Mutating a nanobody against a bacterial DUF4304 protein

The target is a bacterial DUF4304 domain-containing protein. Its site combines strands with loops rich in aromatic side chains.

Target sequence: MAKLKDLEKYIGYEFSSGCYTGDDYKSFQTKYINFLKNMCRNNHWQLVNVGKNHYCFSAFIKSAENKCVYISIPDVRYFSNEWYDHILIRTAENETDYRGGFNNYTSLDGLEGAVADLLEDLPF

Starting nanobody (VHH) sequence: QVQLVESGGGLVQAGGSLRLSCAASGSISNAEAMGWYRQAPGKQRELVAAIIFGVATFYADSVKGRFTLSRDNAKNTVYLQMNSLKPEDTAVYYCNVDLYGEYWGQGTQVTVSS

Predicted starting complex, target first:
């Protein structure tokens, strides 16, 4: 089970040669995805449309009531602090709504609570 | 939908400078990220410089101190000022914006001769 502390060791970490495709980056990404999957499982949420863009790793989190939140995490290889401290979240109408509502930001350790708040308090 | 058009490339001697421009057809003020990639023949595309969420700027080690990323929100334009150019900087340079999906320009050729 991937835990928050398994990711915290990457704060300030300098990825090795081949950082864009190296083994240490692949390990980080696997741990991150597993962390998100566990977080979603524990809250009866679905993690959907997981993707990697040129700057960010992104996904949608969908509640049992089909409410959606979009998350975007800065690429750890380029943004060594912001991947932890400055995660974008916003409401979305569905799991393909990349436009959504207003941008909000949270740290990784606050992510679960921030997503829960958006899912329960959506003005839509 | 946003269209991105790069300009400012060309042929320059080593040690010279070029300023690349990337003009967007619509507002990019809400973009999650924007930046410049380059690709030389037979090589993988690499990130040269980027800004994310308006808070952090990345530069590849090979260009630090020589290249400067900037933007003009009023003109919906992103710039890459390239100084002290080297033959190794020869590539097609692509503007990229992450705004409700990713958008790419067509690219502009930069050729640096010895």

The target's loops supply Asn53, His54, Tyr55, Tyr78 and Phe79, and its strands supply Cys56, Tyr70, Ser72, Pro74, Leu88 and Tyr105. Residues are numbered sequentially along each chain, not by an antibody scheme. All structures and changes in binding here are computed, not measured. Each candidate mutates the working design, the best nanobody so far.

Q: The binder's Ala56, in CDR2, rests against the target's Phe79 and Glu82. Would Ala56Trp make the binder better?

A: Probably not; it looks far worse. No reliable bound arrangement emerges, perhaps because the rigid indole is too bulky for this spot.

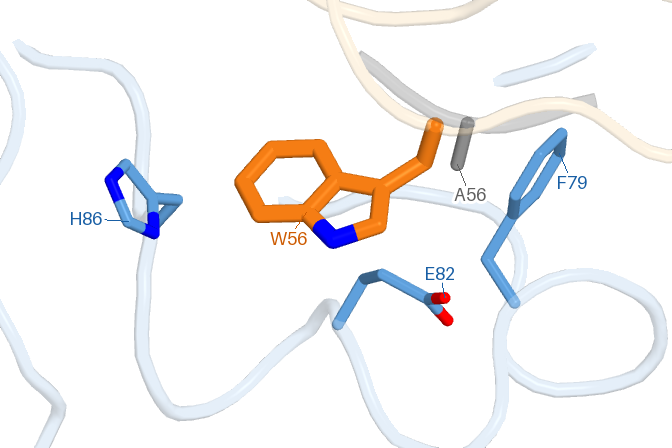
Ala56Trp, with the old side chain gray, the new one orange, and target Phe79, Glu82 and His86 blue. In every panel, a dashed line is a polar contact in that particular model; the description keeps to bonds found in a majority of the models.

Q: Tyr100, in the binder's CDR3, lies against target Tyr98 and Arg99. True or false: Tyr100Thr would favor binding.

A: False; predicted binding is about the same, and Tyr100 stays. Threonine only grazes target Tyr98. Elsewhere, binder Glu32 loses its salt bridge to target Arg90, while binder Phe53 gains a backbone hydrogen bond to target Tyr105. The ring at 100 seems dispensable, though these shifts may mask its loss.

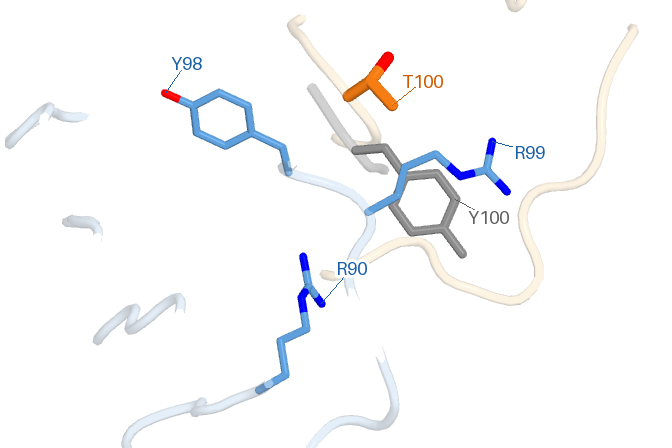
Tyr100Thr beside target Arg90, Tyr98 and Arg99.

Q: The binder's Phe53, in CDR2, nestles among target Cys56, Ser72, Pro74, Leu88 and Tyr105. Does Phe53Lys improve binding, or is it a liability?

A: It is predicted to be a severe liability, leaving no convincing complex. A flexible, charged lysine is probably a poor substitute for a flat ring on this largely nonpolar strand surface.

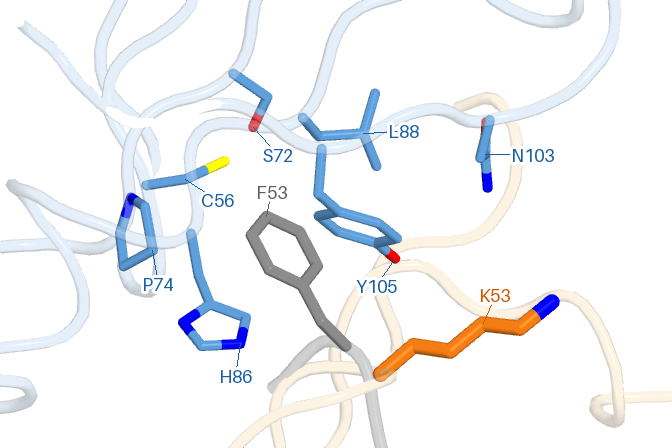
Phe53Lys among target Cys56, Ser72, Pro74, Leu88 and Tyr105.

Q: Binder Ala50, in CDR2, touches target Tyr55. Does Ala50Glu undermine what the working design already does well?

A: Yes, badly, in the prediction, and the binder's placement becomes uncertain. Glutamate likely crowds the tyrosine and buries a charge where a methyl group fits.

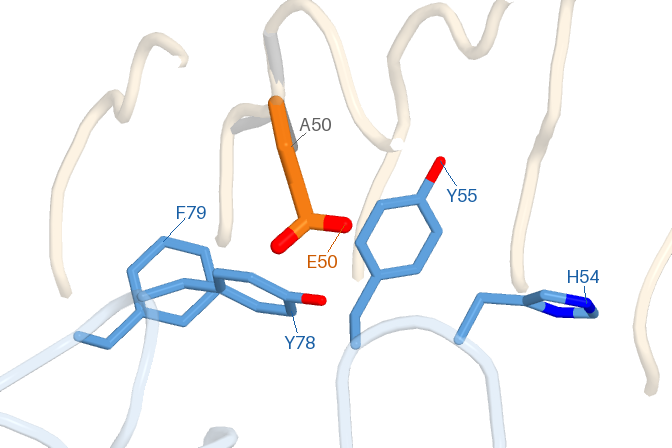
Ala50Glu, overlaid on the earlier design's pose, with target His54, Tyr55, Tyr78 and Phe79.

Q: The backbone of binder Gly35, in CDR1, hydrogen-bonds to target Tyr55, and binder Phe53 covers the strand surface. What does Gly35Ala/Phe53Gly do to affinity?

A: It sharply lowers predicted affinity, with no dependable docking. Removing the ring could uncover the strands, and the added methyl could crowd target Tyr55, but the two effects cannot be separated.

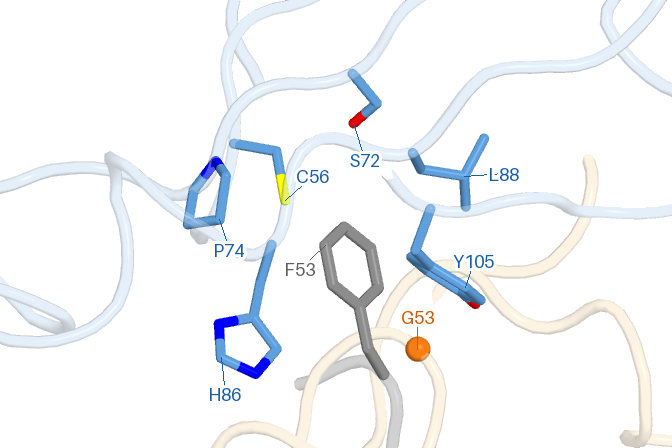
Phe53Gly with target Cys56, Ser72, Pro74, Leu88 and Tyr105.

Q: The binder's Ala33, in CDR1, also sits against target Tyr55. Would Ala33Gly make the binder better?

A: Probably, yes, and it enters the working design. Gly33 only brushes the tyrosine, and binder Tyr37 stops packing against target His54, so the contacts do not explain the gain. Extra room or backbone freedom may let the tyrosine settle more comfortably.

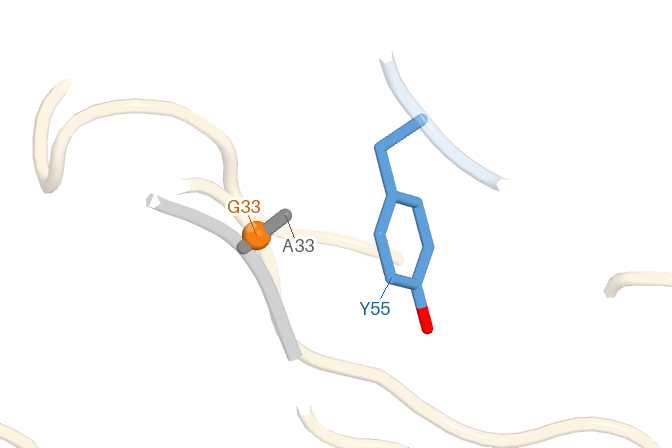
Ala33Gly next to target Tyr55.

Q: Binder Ala50 meets target Tyr55, and binder Asp98, in CDR3, now meets target Asn53 and Tyr55. True or false: Ala50Pro/Asp98Gly would favor binding.

A: False; it is expected to disfavor binding strongly, and no trustworthy complex results. Proline may distort the backbone, while glycine removes a side chain from the interface. Either or both could be responsible.

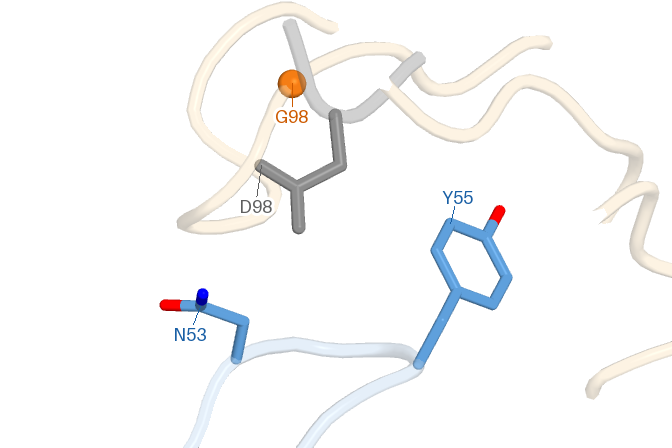
Asp98Gly, overlaid on the earlier design's pose, with target Asn53 and Tyr55.

Q: In the binder's CDR2, Ala56 contacts target Phe79 and Glu82, and Phe58 contacts target Tyr78 and Phe79. Does Ala56Leu/Phe58Tyr improve binding, or is it a liability?

A: It improves predicted binding, and both mutations are carried forward. Leu56 keeps alanine's partners and reaches target His86, which binder Val55 no longer touches. Tyr58 preserves the aromatic contacts, and binder Asp98 gains a hydrogen bond to target Asn53. Leucine plausibly fills space that tryptophan overfills, although neither mutation is tested alone.

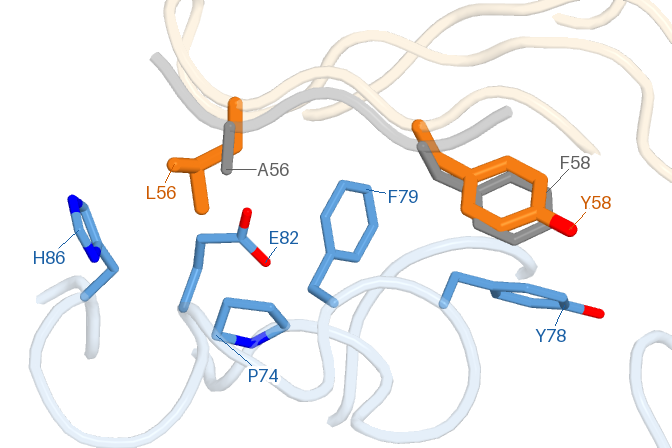
Ala56Leu/Phe58Tyr with target Pro74, Tyr78, Phe79, Glu82 and His86.

Q: Binder Gly35 holds target Tyr55 through a backbone hydrogen bond. Does Gly35Arg undermine the working design?

A: Yes, the predicted damage is large, and the binder finds no well-defined position. A long, charged side chain probably takes up the room the tyrosine needs.

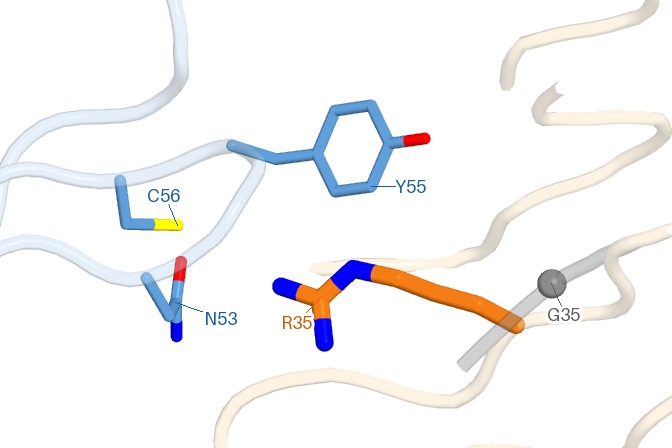
Gly35Arg near target Asn53, Tyr55 and Cys56.

Q: Binder Gly33 skims target Tyr55, while binder Asp98 touches that ring and hydrogen-bonds to target Asn53. What does Gly33Thr/Asp98Asn do to affinity?

A: Computed affinity falls steeply, with no credible bound structure. Branched threonine may crowd a position where glycine outperforms even alanine, but losing the charge at 98 could also matter.

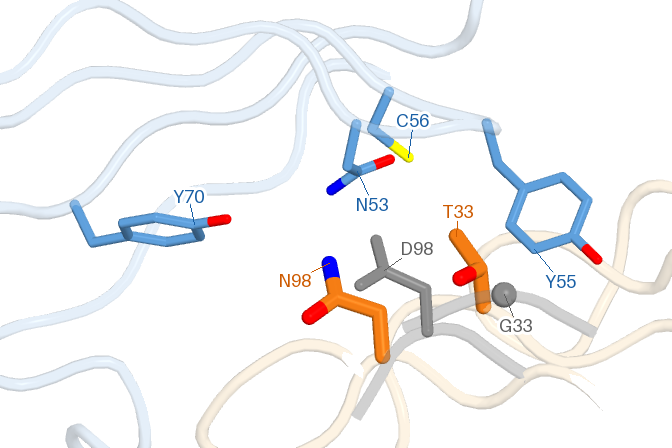
Gly33Thr/Asp98Asn with target Asn53, Tyr55, Cys56 and Tyr70.

Q: Binder Gly54, in CDR2, has no consistent target contact. Binder Glu102, in CDR3, leans on target His54 and hydrogen-bonds to it. Would Gly54Asp/Glu102Ser make the binder better?

A: Probably, yes; both join the working design. Binder Asp54 also lacks a steady partner, and Ser102 keeps the hydrogen bond without the packing. Binder Asp98 gives up its bond to target Asn53 and now presses against target His54, bonding to both its side chain and its backbone. A small, neutral residue at 102 may let Asp98 engage the histidine, though a contribution from Asp54 cannot be excluded.

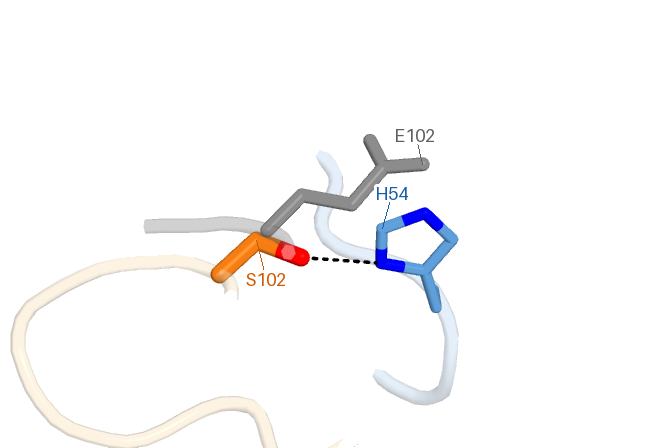
Glu102Ser beside target His54.

Q: Binder Ser102 hydrogen-bonds to target His54. True or false: relative to the working design, Ser102Asn would favor binding.

A: False; it is predicted to disfavor binding. Asn102 keeps the bond and adds packing against the histidine, but binder Asp98 loses its hold there and bonds to target Asn53 again. Like glutamate, asparagine seems to compete with Asp98 for the histidine. Since asparagine is neutral, size appears to matter even without charge.

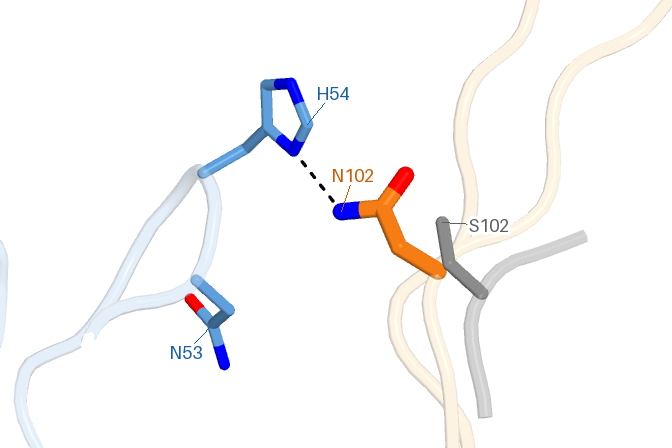
Ser102Asn with target Asn53 and His54.

Q: With Asp54 and Ser102 in the binder, its Gly35 still makes the backbone bond to target Tyr55. In this setting, does Gly35Arg improve binding, or is it a liability?

A: It is again a major predicted liability, without a reliable complex. The rearrangement around target His54 apparently makes no room for arginine.

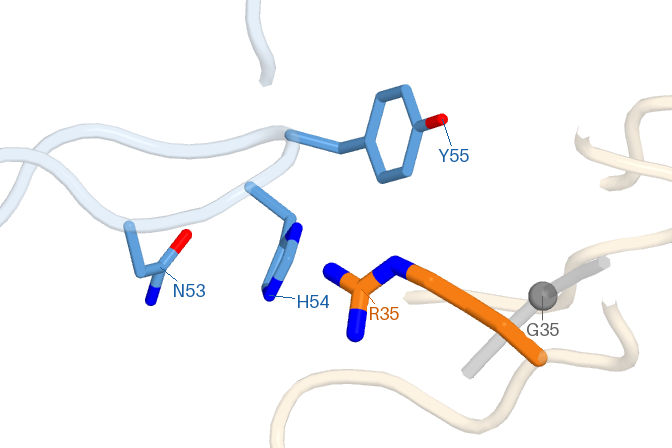
Gly35Arg with target Asn53, His54 and Tyr55.

Q: Binder Asp98 lies against target Asn53, His54 and Tyr55 and hydrogen-bonds to the histidine. Does Asp98Gly alone undermine the working design?

A: Yes, modelled binding weakens. Gly98 retains only a glancing contact with target Tyr55. Binder Leu56 reaches target Pro74 and binder Asn96 gains a backbone hydrogen bond with target Tyr55, but these seem not to repay the lost polar contacts.

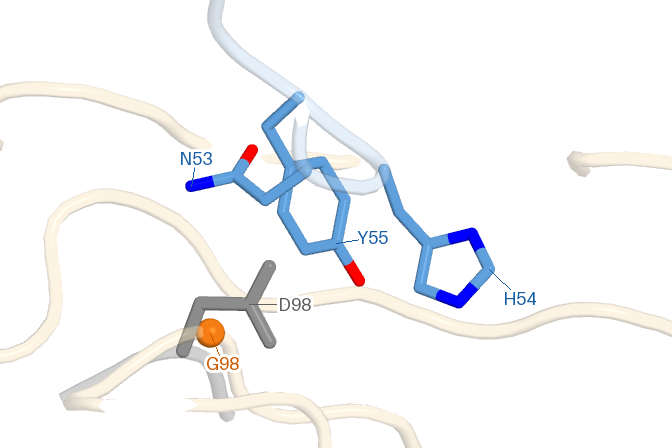
Asp98Gly beside target Asn53, His54 and Tyr55.

Q: Binder Gly35 meets target Tyr55 through its backbone. What does Gly35Lys do to affinity?

A: It greatly lowers expected affinity, and no clear binding mode remains. Lysine is slimmer than arginine, yet presumably it too forces bulk and charge into the tyrosine's space.

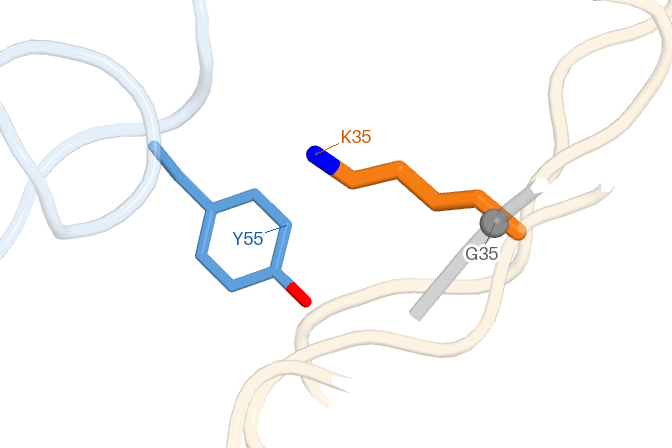
Gly35Lys next to target Tyr55.

Q: Binder Gly35 bonds to target Tyr55, and binder Ile52, in CDR2, contacts target Tyr55, Cys56, Pro74 and Phe79. Would Gly35Ala/Ile52Leu make the binder better?

A: Probably not; it looks far worse. Leu52 keeps the same partners, whereas Ala35 touches the tyrosine but loses the backbone bond. Binder Glu32 trades its bond to target Asn53 for a salt bridge with target Arg90, and binder Asp98 stops packing against target His54. Alanine is the likelier culprit, since every candidate lacking Gly35 fares badly, but leucine's different branching may contribute.

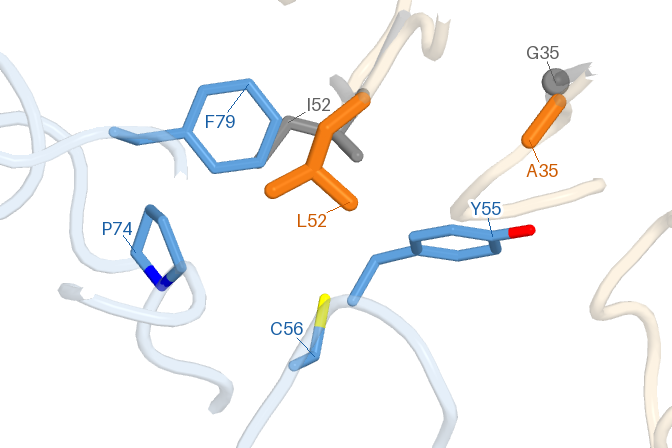
Gly35Ala/Ile52Leu with target Tyr55, Cys56, Pro74 and Phe79.

Q: Binder Glu32, in CDR1, hydrogen-bonds to target Asn53, Tyr70 and Ser72 and rests on Cys56 and Tyr70. Binder Ser102 bonds to target His54. True or false: Glu32Asp/Ser102Asp would favor binding.

A: False; predicted binding declines. The shorter Asp32 keeps target Tyr70 and Ser72 and forms a salt bridge with Arg90, but loses Asn53 and Cys56. Asp102 still bonds to the histidine, while binder Asp98 loses contact with it, possibly through repulsion between the carboxylates. Either mutation could account for the decline.

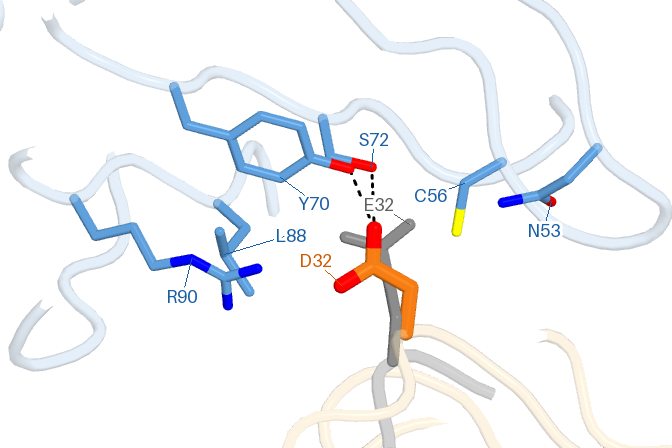
Glu32Asp among target Asn53, Cys56, Tyr70, Ser72 and Arg90.

The best design overall carries Ala33Gly/Gly54Asp/Ala56Leu/Phe58Tyr/Glu102Ser. It is predicted to bind far better than the starting nanobody, with a confidently modelled interface.

Final sequence: QVQLVESGGGLVQAGGSLRLSCAASGSISNAEGMGWYRQAPGKQRELVAAIIFDVLTYYADSVKGRFTLSRDNAKNTVYLQMNSLKPEDTAVYYCNVDLYGSYWGQGTQVTVSS

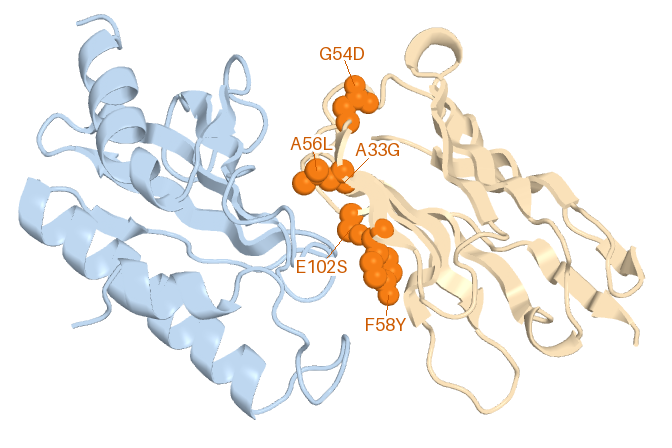
The final complex, with the target pale blue, the binder pale orange and side chains that differ from the start as orange spheres.

The predictions favor a binder that leaves room for target Tyr55, with glycine at binder positions 33 and 35 and alanine at 50. The binder's Tyr37, Leu47, Ile52 and Asn96 complete the tyrosine's surroundings. In CDR2, they favor an aromatic Phe53 over the target's strands, and the pairing of a medium-sized nonpolar Leu56 with an aromatic Tyr58 around target Phe79.

Among polar contacts, they favor binder Asp98 on target His54, accompanied by a small, neutral serine at 102, and probably the reach of binder Glu32 to target Asn53, Tyr70 and Ser72. Binder position 100 tolerates threonine, and the role of binder Asp54 is unresolved. The changes to avoid in the binder are any added bulk at 35, glutamate at 50, loss of the ring at 53, tryptophan at 56, and mutations that remove Asp98 or draw it away from the histidine.